# Nanobody variants against a Ceratobasidiaceae ubiquitin-like protein

Target, a ubiquitin-like protein from Ceratobasidiaceae (possibly one domain of it): MNPALPCSPAVSRPDSPVQEVALTFDPSRPIITLNNSTFLPFVRVTAYIDDVLLSLGPHTEARCSFITYRLPDLQQHKYIALRFLPQSEYEAAVPMHVTPFPDVTTRVLMLLHGVEESNVDEWRGAVKDVDEWKSIVGVDVQKATDISIFHVLEWGGMEVQ

Starting nanobody, numbered sequentially along the chain: EVQLVESGGGLVQPGGSLRLSCAASGFTFRLKTMGWFRQAPGQEREFVALIIIKLGFEDYEDSAKGRFTISRDNAKNTVYLQMNSLKPEDTGVYFCAAKERPDWYRTNFDYWGQGTQVTVSS

Structure prediction before any mutation:
Amino acid sequence: MNPALPCSPAVSRPDSPVQEVALTFDPSRPIITLNNSTFLPFVRVTAYIDDVLLSLGPHTEARCSFITYRLPDLQQHKYIALRFLPQSEYEAAVPMHVTPFPDVTTRVLMLLHGVEESNVDEWRGAVKDVDEWKSIVGVDVQKATDISIFHVLEWGGMEVQ
Amino acid sequence: EVQLVESGGGLVQPGGSLRLSCAASGFTFRLKTMGWFRQAPGQEREFVALIIIKLGFEDYEDSAKGRFTISRDNAKNTVYLQMNSLKPEDTGVYFCAAKERPDWYRTNFDYWGQGTQVTVSS
């Protein structure tokens, strides 16, 4: 399969200045922890991301584009911790205005943290099943896959140090 | 009642292969981390390999990397350990283990089988 044909990448806006929801997501200080992430070796990461994105909506072109765009960032690490952000936290931190109003919006932001081999033991407790991310992100999959309604999709990624 | 039943042990020459099986019952198989441990005479039980069943993700102790493969068959609620290029140092009783909550920790397994003997000698 040729990975050379990505769709346009989703635009990330992690540095939005207004952060009235200070208890959750702050684009200037993003957080990945054992409790909100999944830890895995790089050799498993692209298949895992594809499975998560599929569970959030069957947009094959978007999944391929996202993974292809993020691969250079991911492949620099032997081990990775991933977090998919709740849509409500992302919307609160970086409000989106679309005219006309969409029937449904799906906003997926993936945070990634490269885990150094010497730190692997600190991360061994971070496991989430692929299907857990649907409820965490808060996607209504029925509406997100309904081609008869106005749906806005935003995909993005952010490396967290 | 949780049961883990190992099989497939035996006597083999160095360089040979064995496939161990662990049939599991009494819990929801797909929601577990399963593992293999071994115990040589006079030594403590040591980690060999684990698999997070639902994800199919594996981890191995250093000497097993490249020689052993852990796998699962969800339809049979069974975990396998394919052991290739066996060495005398691999001799011991091999135990199947399971932990209630899946994670990558090589310790804190909750359920244990009775073990199967693997002997590697010339």
């Amino acid at each position: 399969m040729n990975p050379a044909l990505p769709c346009s990448p989703a635009v990330s806006r992690p540095d939005s200045p207004v952060q009235e929801v200070a208890l959750t997501f702050d684009p200037s200080r993003p957080i990945i922890t054992l409790n909100n992430s999944t830890f895995l070796p790089f050799v498993r990461v692209t298949a895992y991301i594809d499975d998560v994105l599929l569970s959030l909506g069957p947009h094959t072109e978007a999944r391929c584009s996202f993974i292809t765009y993020r691969l250079p960032d991911l492949q620099q690490h032997k081990y990775i911790a991933l977090r998919f952000l709740p849509q409500s936290e992302y919307e609160a931190a970086v409000p989106m205005h679309v005219t006309p109003f969409p029937d449904v919006t799906t906003r997926v932001l993936m945070l990634l943290h490269g885990v150094e081999e010497s730190n692997v033991d600190e991360w061994r407790g971070a496991v989430k099943d692929v299907d857990e991310w649907k409820s965490i992100v808060g996607v209504d999959v029925q509406k997100a896959t309904d081609i008869s309604i106005f749906h806005v999709l935003e995909w993005g990624g952010m490396e967290v140090q | 009642e949780v049961q883990l039943v190992e099989s497939g042990g035996g006597l083999v020459q160095p360089g040979g292969s064995l496939r161990l099986s662990c049939a599991a019952s009494g819990f929801t198989f797909r929601l577990k981390t399963m593992g293999w441990f071994r115990q040589a005479p006079g030594q403590e039980r040591e980690f060999v390999a684990l698999i997070i069943i639902k994800l199919g993700f594996e981890d191995y102790e250093d000497s097993a990397k490249g020689r052993f493969t852990i796998s699962r068959d969800n339809a049979k609620n069974t975990v396998y350990l394919q052991m290739n290029s066996l060495k005398p140092e691999d001799t011991g009783v091999y135990f199947c283990a399971a932990k209630e909550r899946p994670d990558w920790y090589r310790t804190n397994f909750d359920y244990w089988g009775q073990g199967t003997q693997v002997t590697v000698s010339s």

All structures and binding outcomes here are computed, and none is measured.

## Y105H

Y105H on the binder sends predicted binding far down from the starting design, the first parent sequence. Tyr105, in CDR3, rests against the target's Arg124 and Gly125, where a helix gives way to a loop. The mutant has no reliably modelled complex, perhaps because histidine's smaller, more polar ring covers that surface poorly.

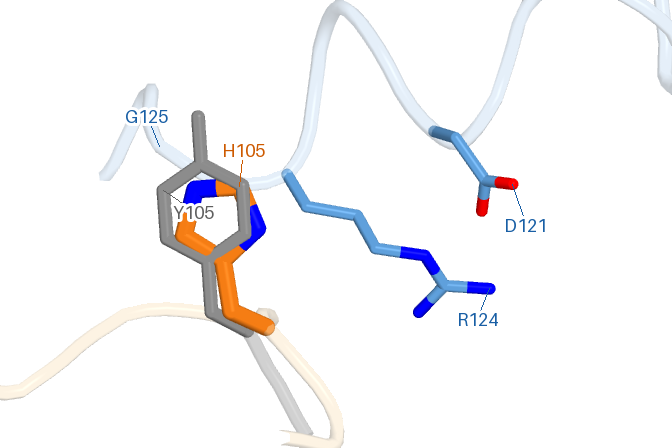
Y105H beside target Asp121, Arg124 and Gly125, with the old side chain in gray, the new one in orange and target residues in blue. Only one of the repeated predictions is pictured each time, with dashes for its possible hydrogen bonds; only those that persist from model to model count as bonds in the text.

## I52M

With I52M, the binder is predicted to be far looser than the parent sequence. Ile52, in CDR2, makes a hydrophobic contact with Val127 in a target loop, and the mutant cannot be placed with confidence. Methionine is also hydrophobic, so its longer, unbranched shape may be the problem.

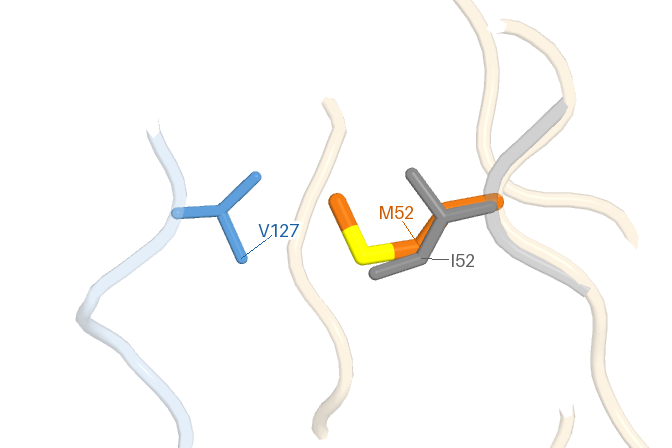
I52M near target Val127, with the mutant laid onto the parent's pose.

## L55D

If the binder undergoes L55D, its complex with the target is expected to form far less readily. Leu55, in CDR2, only grazes target Tyr48 and the stretch from Val127 to Vali130's helix. No dependable pose emerges with aspartate, which plausibly suffers from putting a negative charge near both nonpolar side chains and target Asp129.

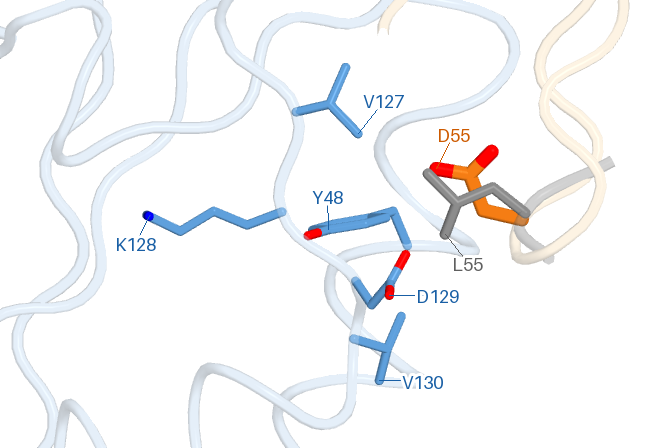
L55D laid onto the parent's pose, near target Tyr48, Val127, Lys128, Asp129 and Val130.

## F57M

F57M on the binder brings predicted binding up, and this mutant becomes the parent sequence. In CDR2, Met57 lies against the same target residues as Phe57 did: Leu40 on a strand, and the helical Arg44 and Tyr48. A flexible side chain may follow this patch better than a rigid ring. Elsewhere, binder Lys54 moves a salt bridge from target Asp129 to Glu132, while binder Arg30 picks up Asp129.

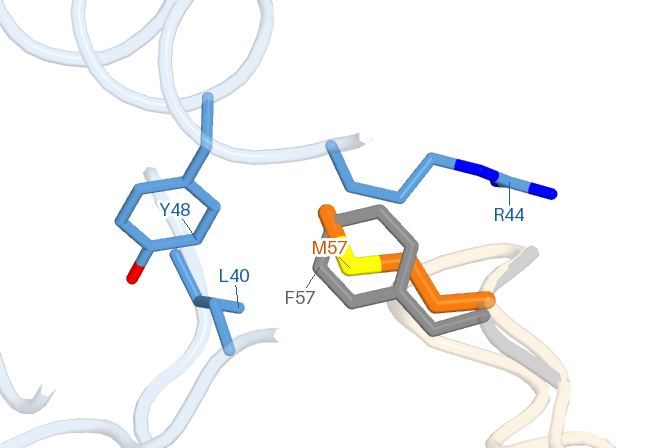
F57M against target Leu40, Arg44 and Tyr48.

## W104Y

The W104Y mutant is modelled as a looser binder than the parent sequence, so Trp104 stays. Tyrosine preserves this CDR3 position's hydrogen bond to the backbone of target Phe39, its backbone hydrogen bonding with target Arg124, and its packing against both. However, it trades contact with target Pro41 for Val127, suggesting that the larger indole spans the strand surface better. The binder's salt bridges also shift: Arg30 loses target Asp129, and Lys54 returns to it from Glu132.

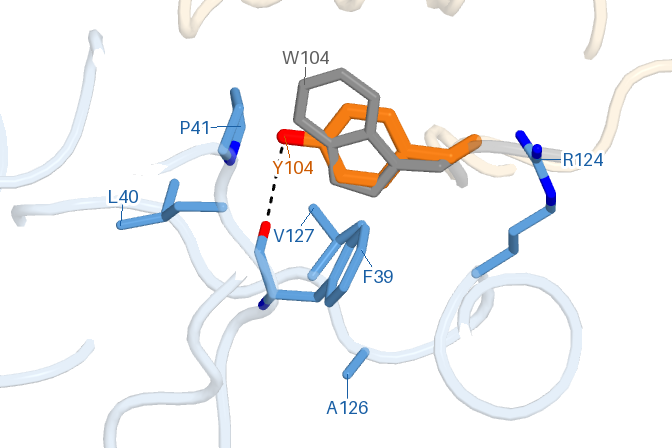
W104Y among target Phe39, Pro41, Arg124 and Val127.

## D103W

If the binder takes D103W, the complex is predicted to form much less readily than with the parent sequence. Asp103, in CDR3, has only glancing contact with target Arg124, Gly125 and Val127, and the mutant yields no trustworthy pose. Such light contacts do not explain the drop, though a bulky indole might crowd the interface or reshape CDR3.

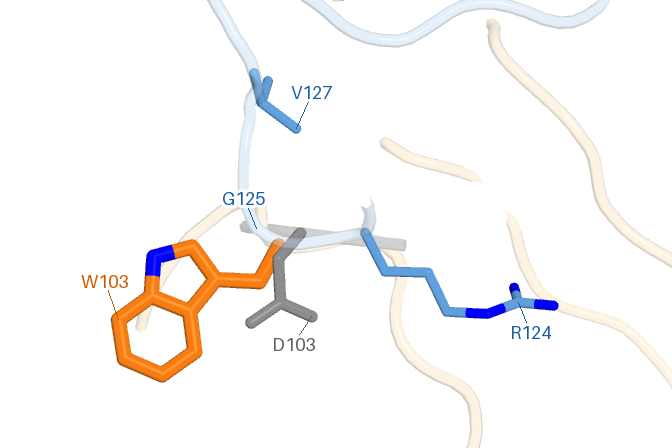
D103W superimposed on the parent's pose, near target Arg124, Gly125 and Val127.

## R106D

R106D on the binder puts predicted binding far below that of the parent sequence. Arg106, in CDR3, leans on target Arg124 despite their like charges. Aspartate would seem to offer a salt bridge instead, yet the mutant has no convincing placement. The long side chain's packing may matter more than the repulsion, or another acid may be unwelcome near the binder's own Asp103.

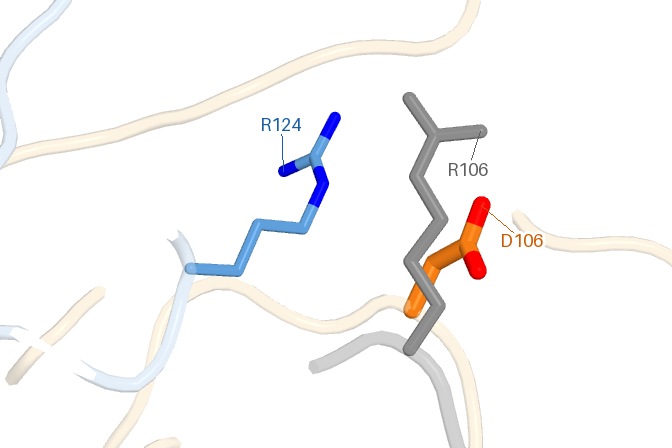
R106D beside target Arg124.

## G56Q+P102I+R106K

With G56Q+P102I+R106K, the binder is expected to be much looser than the parent sequence. Before the swaps, the backbone of Gly56 in CDR2 hydrogen-bonds to target Arg44, while in CDR3 Pro102 brushes target Val127 and Arg106 meets target Arg124. Afterwards the pose is uncertain. Replacing glycine and proline could alter both loops' shapes, but no single swap can be blamed.

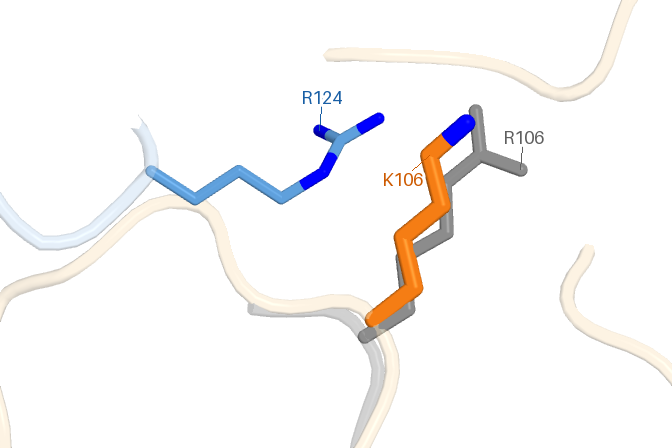
The R106K swap of this mutant beside target Arg124.

## E58W

If the binder undergoes E58W, the modelled complex forms far less readily than with the parent sequence. Glu58, in CDR2, makes a salt bridge with target Arg44. Tryptophan removes the charge and adds bulk, and either could be why the mutant finds no well-defined position on the target.

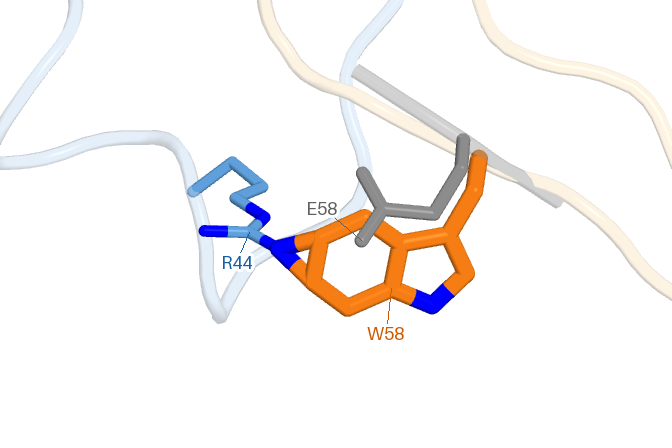
E58W beside target Arg44.

## Y105L

Y105L on the binder takes predicted binding sharply down from the parent sequence. Tyrosine's contact with target Arg124 and Gly125 gives way to an unreliable pose. Leucine fares badly just as histidine does, which suggests that neither hydrophobicity nor a small ring is enough to replace the broad phenol.

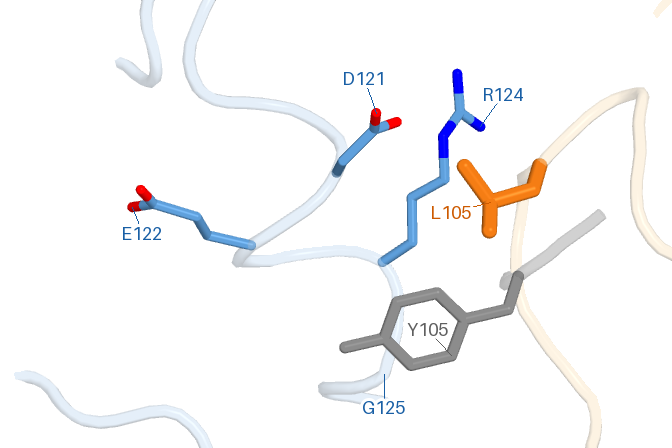
Y105L near target Asp121, Glu122, Arg124 and Gly125.

## L55Y

The L55Y mutant is predicted to bind far more loosely than the parent sequence. Leu55 lightly touches target Tyr48, Val127, Lys128 and Asp129, but that apparently does not mean there is room for a ring. With tyrosine, the complex is too uncertain for new contacts to be read.

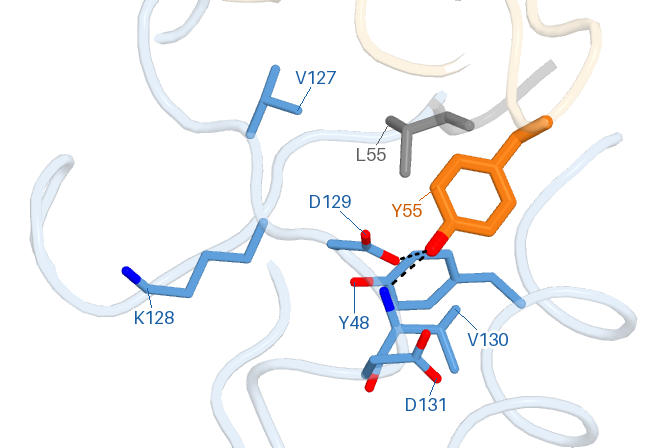
L55Y near target Tyr48 and the stretch from Val127 to Asp131.

## K54D+Y105R+R106K

If the binder carries K54D+Y105R+R106K, its complex is expected to form much less readily. In the parent sequence, Lys54 of CDR2 lies against target Asp129 and pairs with Glu132, while binder Tyr105 and Arg106 both contact target Arg124. The mutant has no credible pose. It would bring an acid toward acidic residues and another positive charge toward Arg124, although the swaps' effects cannot be separated.

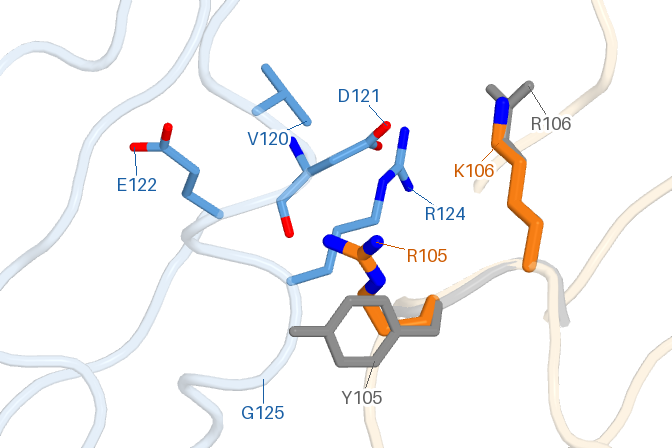
Y105R and R106K laid onto the parent's pose, near target Asp121, Glu122, Arg124 and Gly125.

## I52L+I53L+M57F

I52L+I53L+M57F on the binder raises predicted binding, and this CDR2 mutant is the new parent sequence. Leu52 keeps the contact with target Val127, position 53 has no steady target contact before or after, and Phe57 covers target Leu40, Arg44 and Tyr48 as methionine did. Binder Leu55 now settles against Tyr48. Binder Lys54 switches from target Glu132 to Asp129, which binder Arg30 releases.

Since M57F restores the starting residue, the advantage over the starting design belongs to I52L, I53L or both. They may help by adjusting how CDR2 sits.

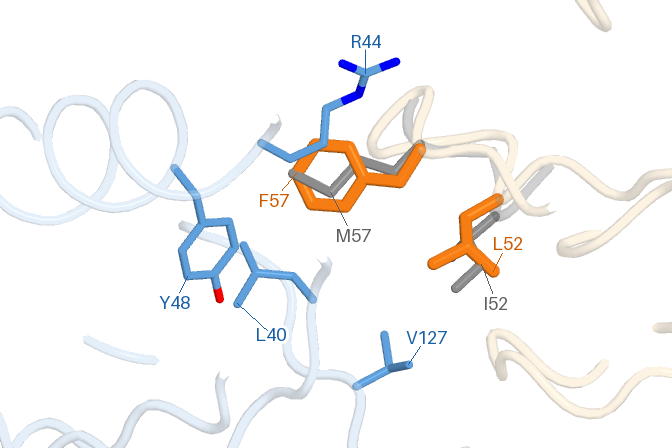
M57F and I52L with target Leu40, Arg44, Tyr48 and Val127.

## Y105S

With Y105S, the binder is computed to be far looser than the parent sequence. Serine retains a hydroxyl but has no ring to lay over target Arg124 and Gly125, and no reliable complex results. Together with the histidine and leucine mutants, this points to a need for the whole tyrosine side chain.

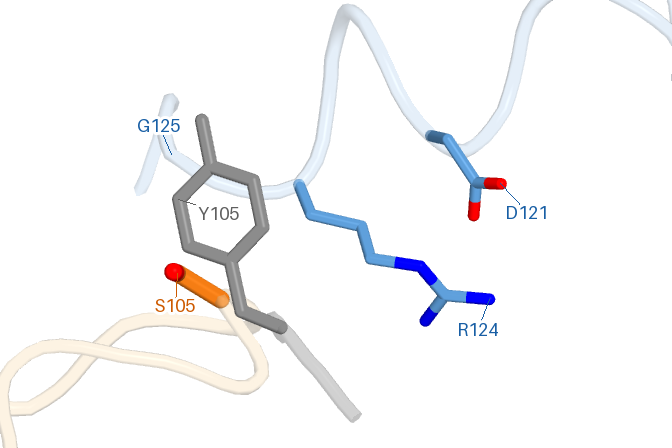
Y105S near target Asp121, Arg124 and Gly125.

## L55W

If the binder undergoes L55W, its complex is predicted to form far less readily. Leu55 sits against target Tyr48 in the parent sequence, whereas the mutant cannot be positioned with any certainty. Like tyrosine, tryptophan is probably too large for the space between Tyr48 and the target loop around Val127.

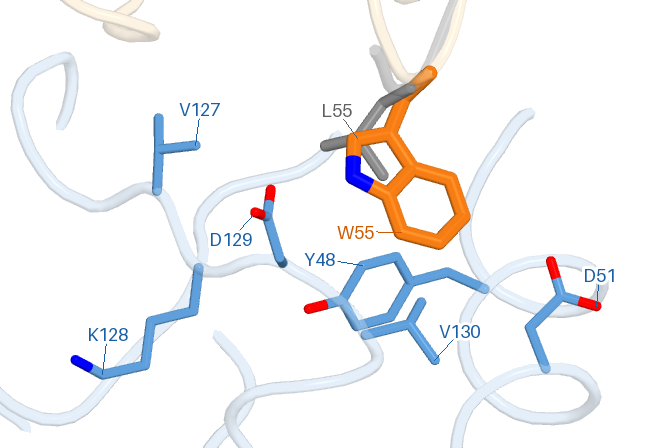
L55W near target Tyr48, Asp51 and the stretch from Val127 to Val130.

## L55I

L55I on the binder drops predicted binding far below that of the parent sequence. Isoleucine matches leucine in size and hydrophobicity, yet leucine's packing against target Tyr48 is replaced by a doubtful pose. The contacts alone do not explain this. Branching next to the backbone may strain the CDR2 turn or misdirect the side chain.

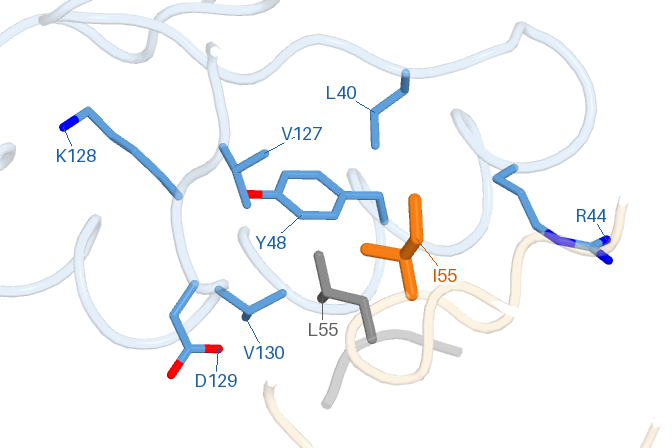
L55I near target Leu40, Arg44, Tyr48 and the stretch from Val127 to Val130.

## F57M on the I52L+I53L background

With F57M, the binder is predicted to be tighter than the parent sequence, and the swap is carried forward. Met57 again takes over phenylalanine's contacts with target Leu40, Arg44 and Tyr48. This time no contacts change elsewhere, which suggests that methionine's benefit in both backgrounds comes from local fit more than from rearranged salt bridges.

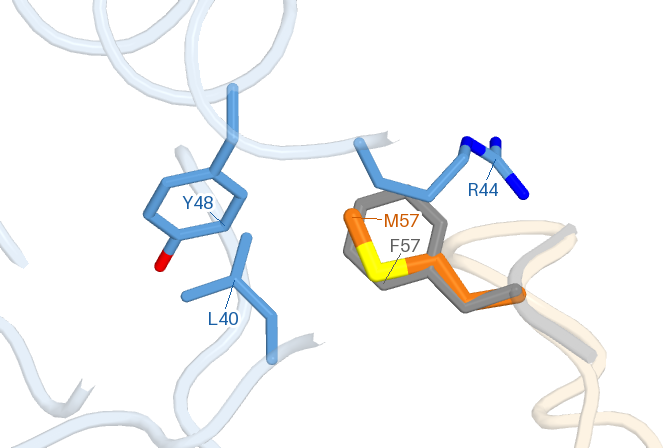
F57M with target Leu40, Arg44 and Tyr48.

## L52V+M57D+D59I

If the binder takes L52V+M57D+D59I, its complex is expected to form far less readily than with the parent sequence. These CDR2 swaps shorten the side chain that meets target Val127, put a charge where methionine covers target Leu40, Arg44 and Tyr48, and remove the acid that pairs with target Arg124. The mutant has no dependable pose, and any of the swaps could contribute.

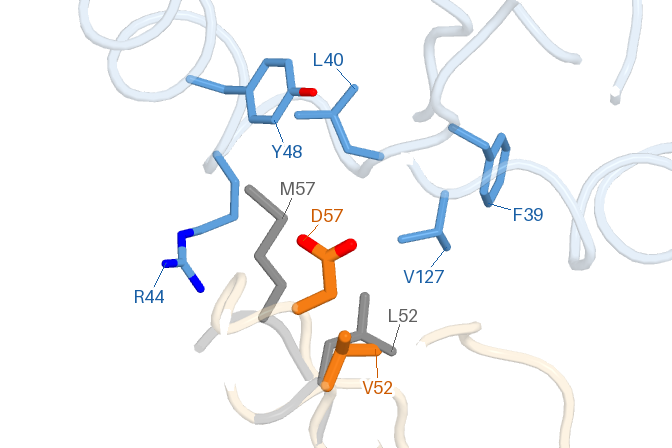
M57D and L52V laid onto the parent's pose, with target Phe39, Leu40, Arg44, Tyr48 and Val127.

## I52L+I53L+F57M

The best design of the series carries I52L+I53L+F57M. It has a confidently modelled interface and is predicted to bind far better than the starting nanobody.

Its sequence is: EVQLVESGGGLVQPGGSLRLSCAASGFTFRLKTMGWFRQAPGQEREFVALILLKLGMEDYEDSAKGRFTISRDNAKNTVYLQMNSLKPEDTGVYFCAAKERPDWYRTNFDYWGQGTQVTVSS

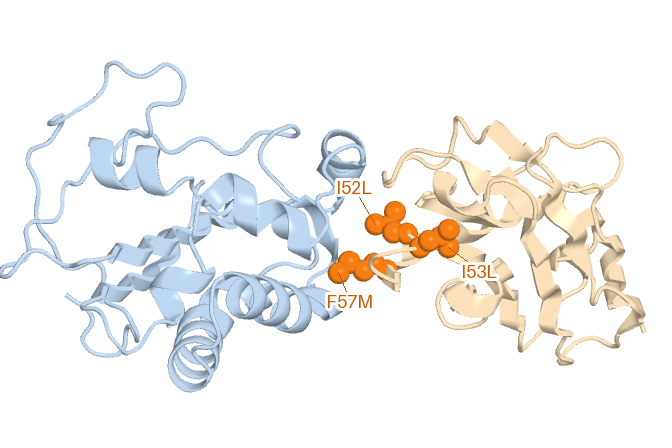
The whole final complex, with the target in pale blue, the binder in pale orange and the side chains changed by I52L+I53L+F57M as orange spheres.

## What this target wants from a binder

The predictions favor an interface carried by CDR2 and CDR3. In CDR2, they prefer nonpolar side chains of particular shapes: methionine over phenylalanine at 57 against target Leu40, Arg44 and Tyr48, and leucine at 55 against Tyr48. Leucine at 52, on target Val127, is favored together with leucine at 53, though their shares are unknown. Around these, the modelled binder pairs Lys54 with target Asp129 and Asp131, Glu58 with target Arg44, and Asp59 with target Arg124, while its Gly56 backbone hydrogen-bonds to Arg44. Of these polar positions, only 58 is tested alone.

In CDR3, the predictions favor large aromatics: tryptophan at 104, reaching target Phe39, Pro41, Arg124 and Val127, and tyrosine at 105 over target Arg124 and Gly125. Arginine at 106 is preferred to aspartate despite the neighboring positive charge.

They argue against methionine at 52, an acid, a large ring or isoleucine at 55, tryptophan in place of the acids at 58 and 103, and smaller side chains at 104 and 105. Even positions that only graze this target can be intolerant of change.